The surface this nanobody covers on its target, an SMI1/KNR4 family protein from Streptomyces, centers on a helix where small alanines lie among acidic side chains. Neighboring loops and a tryptophan on a nearby strand extend the patch.

The target sequence is: MTVLAEITALLGEPRFHWSDPEPWRALEAELGVRFPADYRAFVDAYGPVLVNDQLWFGHPGAQHGDLGRAIKADIEAWADVPEELAPPHPVGSAPGELLPWGSGSSGETVFFRIPATEGGDWRVGVVEHDEGTYEEHDMTFGAWMLAYLQGRDVTVCSRNFAPDGPFYRSIG

The starting nanobody is: DVQLQASGGGSVQAGGSLRLSCVASQNIFRFPMMGWYRQVPGSQRERVALIANSKTHYAGSVEGRFTISRDNAKNSIYLQMNNLKPEDSAVYYCRAKSFYLYWGQGTQVTVSS

All structures and binding outcomes here are computed predictions, not measurements. Residues are numbered sequentially along each chain, not by an antibody scheme.

At the start, the binder's Tyr37, Arg47 and Arg95 gather around target Asp80, its Lys97 pairs with target Asp74, and its Met33 rests on target Ala77 and Trp78. Each variant makes several swaps in the best binder so far, called the incumbent.

Should the variant with Ala52 to Val and Asn53 to His bind worse than the starting design? No, it is predicted to bind better. Both original CDR2 residues only graze the target. Val52 now packs against target Val81 and Leu85, while His53 meets target Trp78, His129 and Gly132 and hydrogen-bonds to the backbone of Gly107. The larger side chains plausibly fill unused space, though neither can take sole credit. Both swaps carry forward.

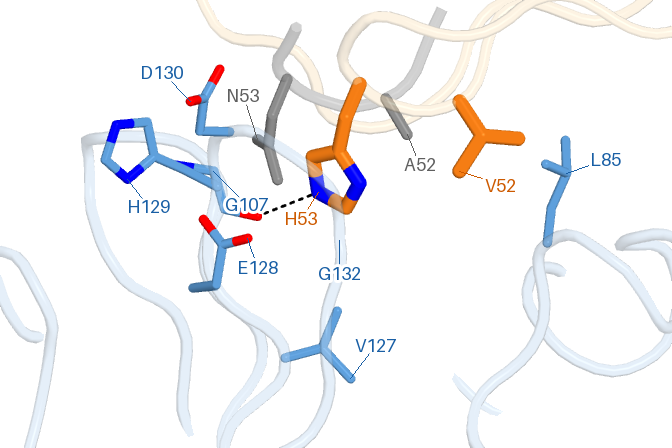
Ala52 to Val and Asn53 to His are shown near target Leu85, Gly107, His129 and Gly132, with old side chains gray, new ones orange and target residues blue. These views use one predicted model apiece and draw its polar contacts as dashes; some don't hold up in repeat predictions, and the text doesn't count them.

Relative to the incumbent, would His57 to Phe with Leu101 to Lys be expected to raise or lower binding? Lower it, and by a lot. In the incumbent, His57 in CDR2 touches target Pro82 and hydrogen-bonds to Glu84, while Leu101 in CDR3 lies on target Ala73 and Glu76. The variant cannot be placed reliably, so explanations are tentative: phenylalanine cannot make that hydrogen bond, and lysine may fit the helix less well.

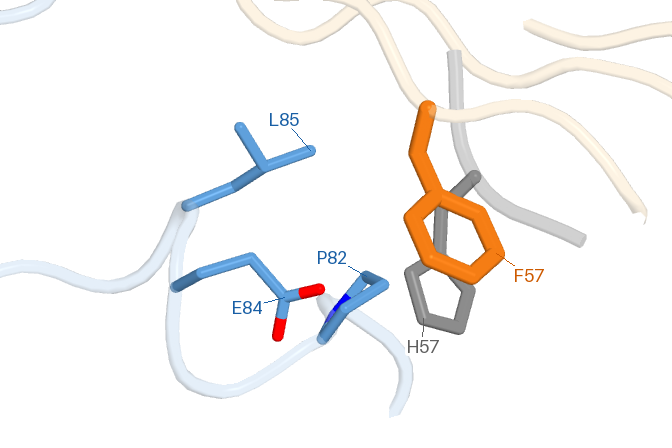
His57 to Phe is shown beside target Pro82, Glu84 and Leu85.

What is the binding verdict on Met33 to Val with Leu101 to Phe? Unfavorable: predicted binding is far weaker. Met33 in CDR1 spans target Ala77, Trp78 and Val81, but the shorter valine reaches only Val81. Phe101 trades target Ala73 for Ala77, and the binder's Arg95 moves its salt bridge from target Asp80 to Glu76. Lost packing and a disturbed charge pair could both contribute.

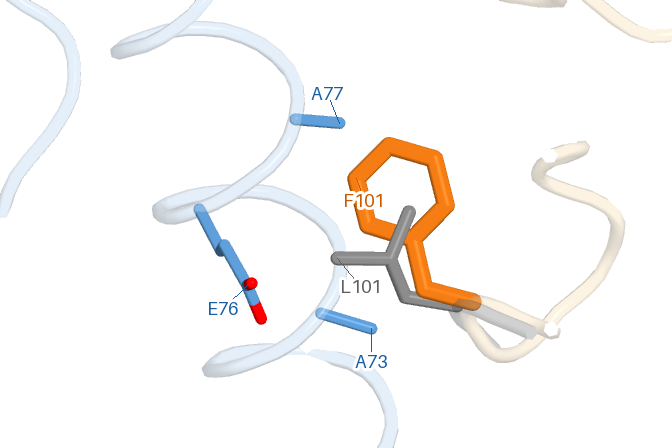
Leu101 to Phe is shown against target Ala73, Glu76 and Ala77.

Consider Arg30 to Pro, Leu101 to Thr and Tyr102 to Met. Do they raise, lower or preserve binding? They lower it sharply in the prediction. Thr101 only brushes target Ala73 and Glu76, which leucine covers. Position 30 stays at the fringe near target Ser105, and position 102 loses a faint contact with target Arg69. Thinner helix packing is the clearest suspect, although proline may also constrain CDR1.

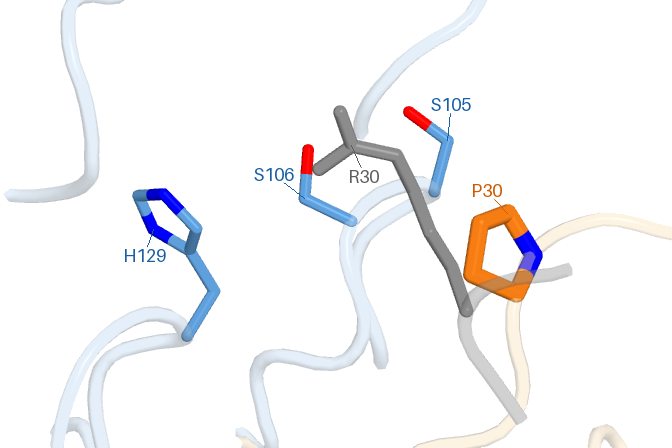
Arg30 to Pro is shown near target Ser105, Ser106 and His129.

Should Arg30 to Ser with Met33 to Trp leave binding worse than the incumbent's? Yes, it is predicted to be worse. Position 30 remains peripheral. Trp33 hydrogen-bonds to the backbone of target Ala77 but loses methionine's contact with Trp78. The binder's Arg95 again leaves target Asp80 for Glu76, and its Lys97 lifts off target Ala77. With both a smaller and a larger replacement in losing variants, flexible methionine seems well suited here.

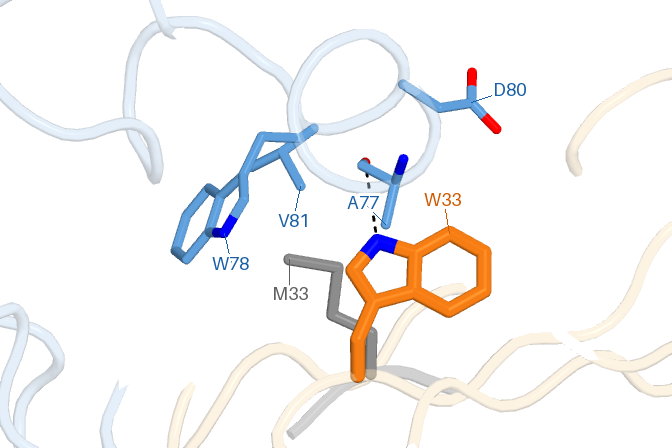
Met33 to Trp is shown with target Ala77, Trp78, Asp80 and Val81.

Would Leu50 to Pro, Ser54 to Phe and Leu101 to Asp be expected to raise or lower binding? Lower it greatly, and no dependable model of the complex emerges. In the incumbent, Leu50 skims target Asp80 through Pro82, and Ser54 hydrogen-bonds to the backbone of target Asp130. Proline might distort the binder, phenylalanine lacks serine's hydroxyl, and Asp101 would bring negative charge toward target Glu76, but these possibilities cannot be separated.

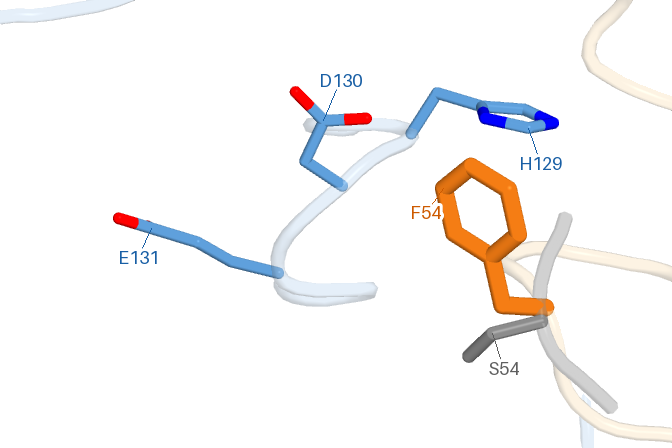
Ser54 to Phe is shown beside target His129, Asp130 and Glu131.

What is the verdict on Arg30 to His with Tyr100 to Glu? Unfavorable: modelled binding weakens. Tyr100 in CDR3 packs against target Arg69 and Ala70 and hydrogen-bonds to the backbone of Asp66. Glutamate forms a salt bridge with Arg69 but gives up the other two partners, while His30 settles onto target Ser105 and Ser106. A new charge pair apparently need not make up for a well-placed ring and its hydrogen bond.

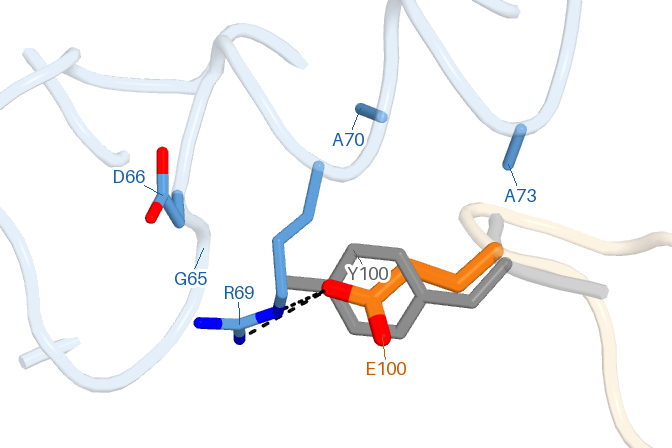
Tyr100 to Glu is shown near target Asp66, Arg69 and Ala70.

Consider His53 to Leu with Lys97 to Thr. Does binding rise, fall or hold? It is predicted to fall. Leu53 keeps contact with target Gly107 and His129 but loses Trp78, Gly132 and the backbone hydrogen bond. In CDR3, Thr97 hardly reaches the helix, where lysine packs along target Ala73, Asp74 and Ala77 and forms a salt bridge with Asp74. Either retreat could explain the decline.

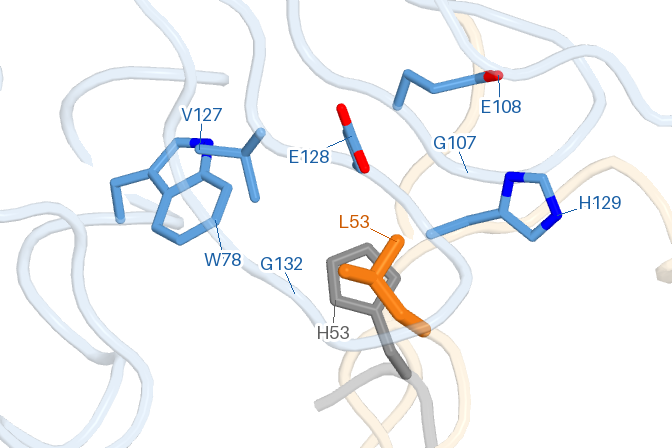
His53 to Leu is shown among target Trp78, Gly107, His129 and Gly132.

Should the variant with Phe29 to Ser and Phe99 to Ile bind worse than the incumbent? No, it is expected to bind better. Position 29 in CDR1 has no lasting target contact in either design. Ile99 in CDR3 keeps phenylalanine's contact with target Trp56 and drops the one with Ser103. The contacts do not explain the gain. This variant becomes the incumbent.

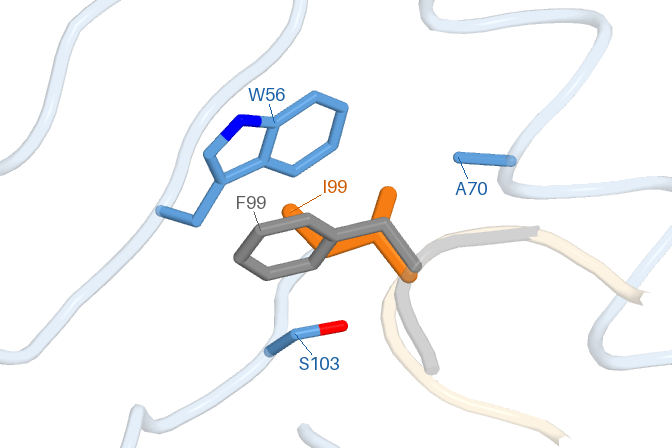
Phe99 to Ile is shown with target Trp56, Ala70 and Ser103.

Relative to this incumbent, would Ser54 to Arg, His57 to Asp and Ile99 to Pro raise or lower predicted binding? Lower it, most likely. Arg54 exchanges hydrogen bonds to the backbone of target Asp130 for a salt bridge with that residue, and Pro99 still touches target Trp56. Asp57, however, puts a like charge beside target Glu84, histidine's hydrogen-bond partner, and the binder's Arg47 loses its bonds to target Asp80. These last two changes are plausible causes.

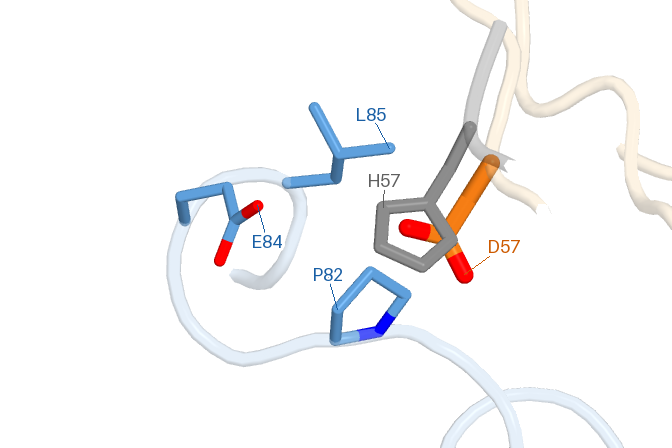
His57 to Asp is shown beside target Pro82, Glu84 and Leu85.

What is the binding verdict on Arg30 to Ser with Ser54 to Arg? Indifferent: no real change is predicted, and the incumbent stays. Ser30 keeps contact with target Ser106 but not Ser105, and Arg54 again trades backbone hydrogen bonds for a salt bridge with target Asp130. Unless their effects cancel, both swaps are tolerated, which shifts suspicion to their companions in the earlier losing variants.

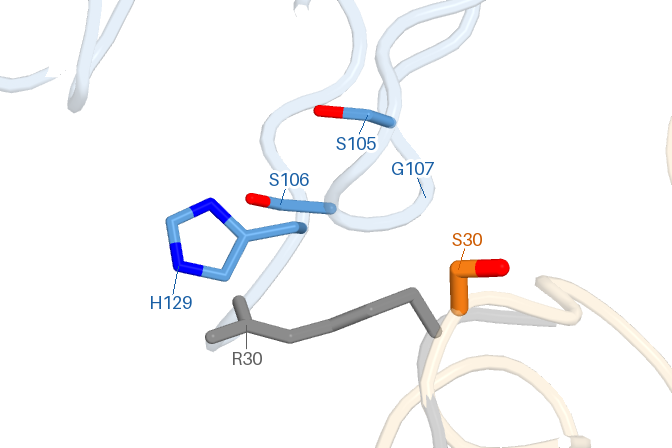
Arg30 to Ser is shown near target Ser105, Ser106 and Gly107.

Consider Pro32 to Lys, Lys97 to Leu and Ser98 to Ala. Do they raise, lower or preserve binding? They raise it in the prediction. Pro32 in CDR1 touches only target Gly107, whereas Lys32 also forms a salt bridge with target Asp74, hydrogen-bonds to Ser103 and packs against Thr109. Leu97 gives up the old bridge to Asp74 but still covers target Ala73, Asp74 and Ala77. The binder's Ala98 makes only glancing contacts.

The work appears to be redistributed, with one position supplying the charge and another a nonpolar surface for the alanines, though no swap is tested alone. All three carry forward.

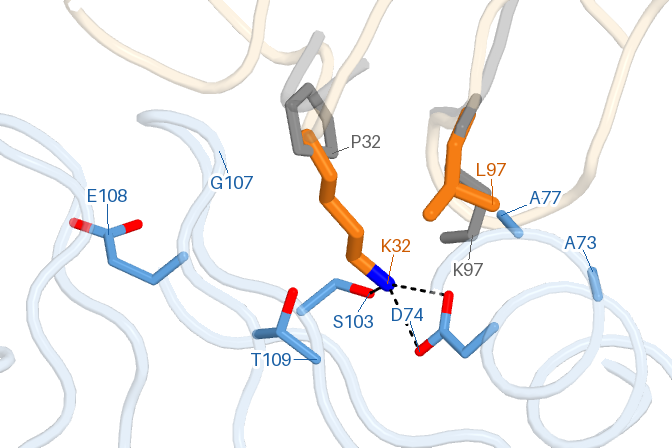
Pro32 to Lys and Lys97 to Leu are shown with target Ala73, Asp74, Ala77, Ser103 and Thr109.

Should His53 to Phe with Ile99 to Val make binding worse? No, it is predicted to stay about the same, so the incumbent remains. Phe53 loses the hydrogen bond to the backbone of target His129 but spreads onto Trp78, Val127, Asp130 and Glu131. Val99 still meets target Trp56. Meanwhile the binder's Val52 and His57 lose some packing, so gains and losses may balance.

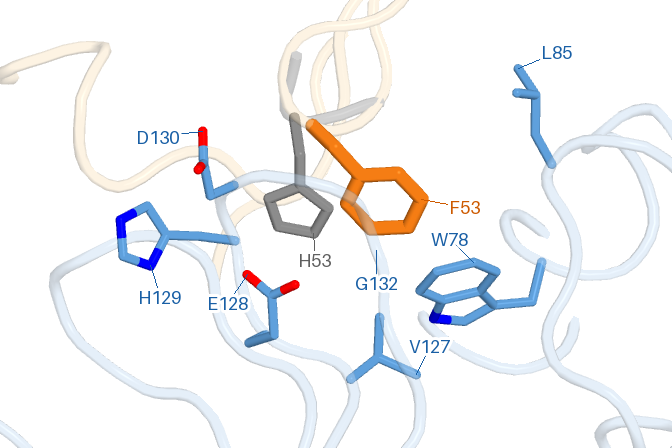
His53 to Phe is shown among target Trp78, Val127, His129 and Asp130.

Would Arg30 to Lys, Leu50 to Tyr and Arg95 to Ile be expected to raise or lower binding? Lower it, most likely. Lys30 gains a salt bridge with target Asp130, and Tyr50 adds a hydrogen bond to the backbone of target Asp80. But Ile95 in CDR3 falls out of contact, forfeiting arginine's bridge to Asp80 and its packing on target Ala77. The binder's Lys32 also loses some packing. These losses seem to outweigh the additions.

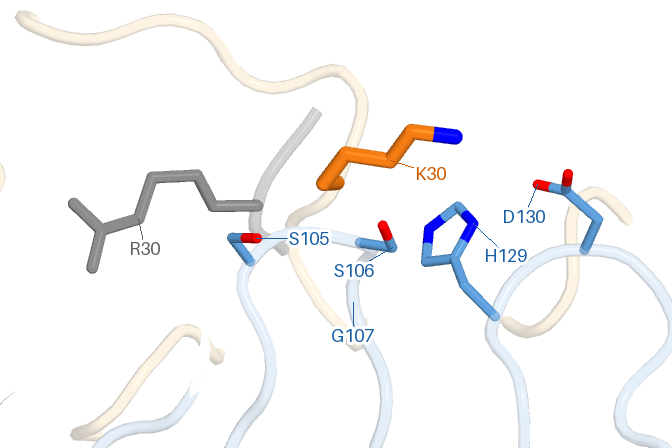
Arg30 to Lys is shown near target Ser105, Ser106 and Asp130.

What is the verdict on Arg30 to Gly with Leu97 to Val? Indifferent: computed binding hardly changes, and neither swap is kept. Position 30 skirts the loop around target Ser105 either way. Val97 holds target Ala77 but lets go of Ala73 and Asp74, while the binder's Leu101 picks up target Ala77. With binder Lys32 available to pair with Asp74, a smaller nonpolar residue appears sufficient at 97.

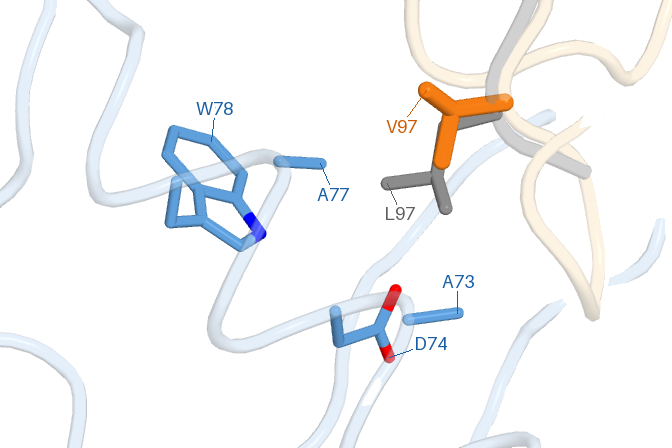
Leu97 to Val is shown against target Ala73, Asp74 and Ala77.

Consider Arg30 to Gln with Phe31 to Leu. Does the pair raise, lower or preserve binding? It is predicted to preserve it, leaving the incumbent in place. Gln30 packs more closely on target Ser105, and Leu31, like phenylalanine, only grazes target Gly107. The binder's Asp1 loses a salt bridge with target Arg69 at no evident cost. This edge of CDR1 seems permissive.

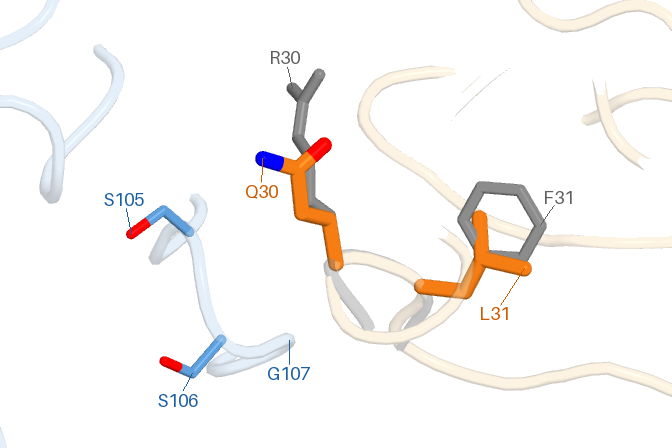
Arg30 to Gln and Phe31 to Leu are shown beside target Ser105, Ser106 and Gly107.

Should the variant with Lys32 to Ser and Tyr100 to Phe bind worse than the incumbent? Yes, weaker binding is predicted. Ser32 touches only target Gly107, losing the salt bridge to Asp74 and the hydrogen bond to Ser103. Phe100 still lies on target Arg69 and Ala70 but, lacking a hydroxyl, no longer bonds to the backbones of Gly65 and Asp66. Both swaps remove polar contacts, and either or both may be responsible.

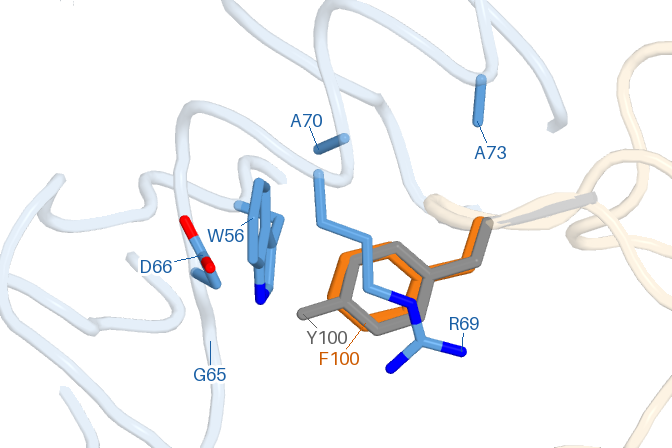
Tyr100 to Phe is shown near target Gly65, Asp66, Arg69 and Ala70.

The best design overall combines Phe29 to Ser, Pro32 to Lys, Ala52 to Val, Asn53 to His, Lys97 to Leu, Ser98 to Ala and Phe99 to Ile. It is predicted to bind far better than the start, with a confidently modelled interface.

Its sequence is: DVQLQASGGGSVQAGGSLRLSCVASQNISRFKMMGWYRQVPGSQRERVALIVHSKTHYAGSVEGRFTISRDNAKNSIYLQMNNLKPEDSAVYYCRALAIYLYWGQGTQVTVSS

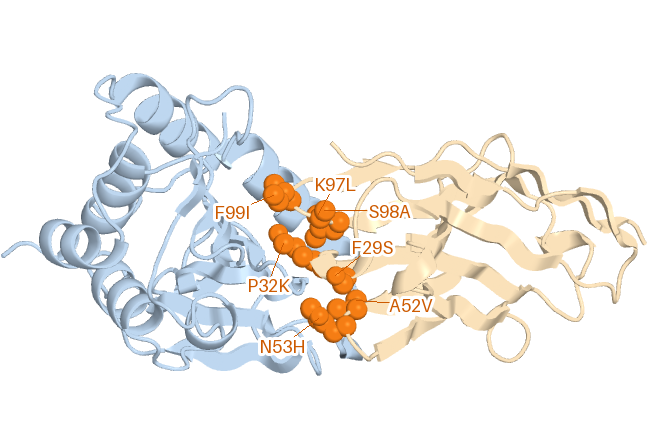
The whole final complex is shown with the target pale blue, the binder pale orange and side chains that differ from the start as orange spheres.

Against this target, the predictions favor positive charges facing the helix's aspartates and nonpolar side chains over its alanines. On the binder, that means Lys32 for target Asp74, and Arg47 and Arg95, supported by Tyr37, for target Asp80. The binder's helix packing comes from Met33, Leu101 and, with Lys32 present, leucine or valine at 97. Around the helix, the favored binders have valine at 52, a histidine or phenylalanine ring at 53, histidine at 57, a branched aliphatic residue at 99 against target Trp56, and tyrosine at 100 to reach the target backbone.

Binder position 30 appears to accept serine, glycine or glutamine, 31 leucine, and 54 arginine. The predictions argue against removing the aspartates' charge partners, placing an acid beside target Glu84, resizing binder Met33, or replacing binder Tyr100 or Leu101. Every variant that changes Leu101 fares far worse, though here, as throughout, the lesson is inferred from swaps made in combination.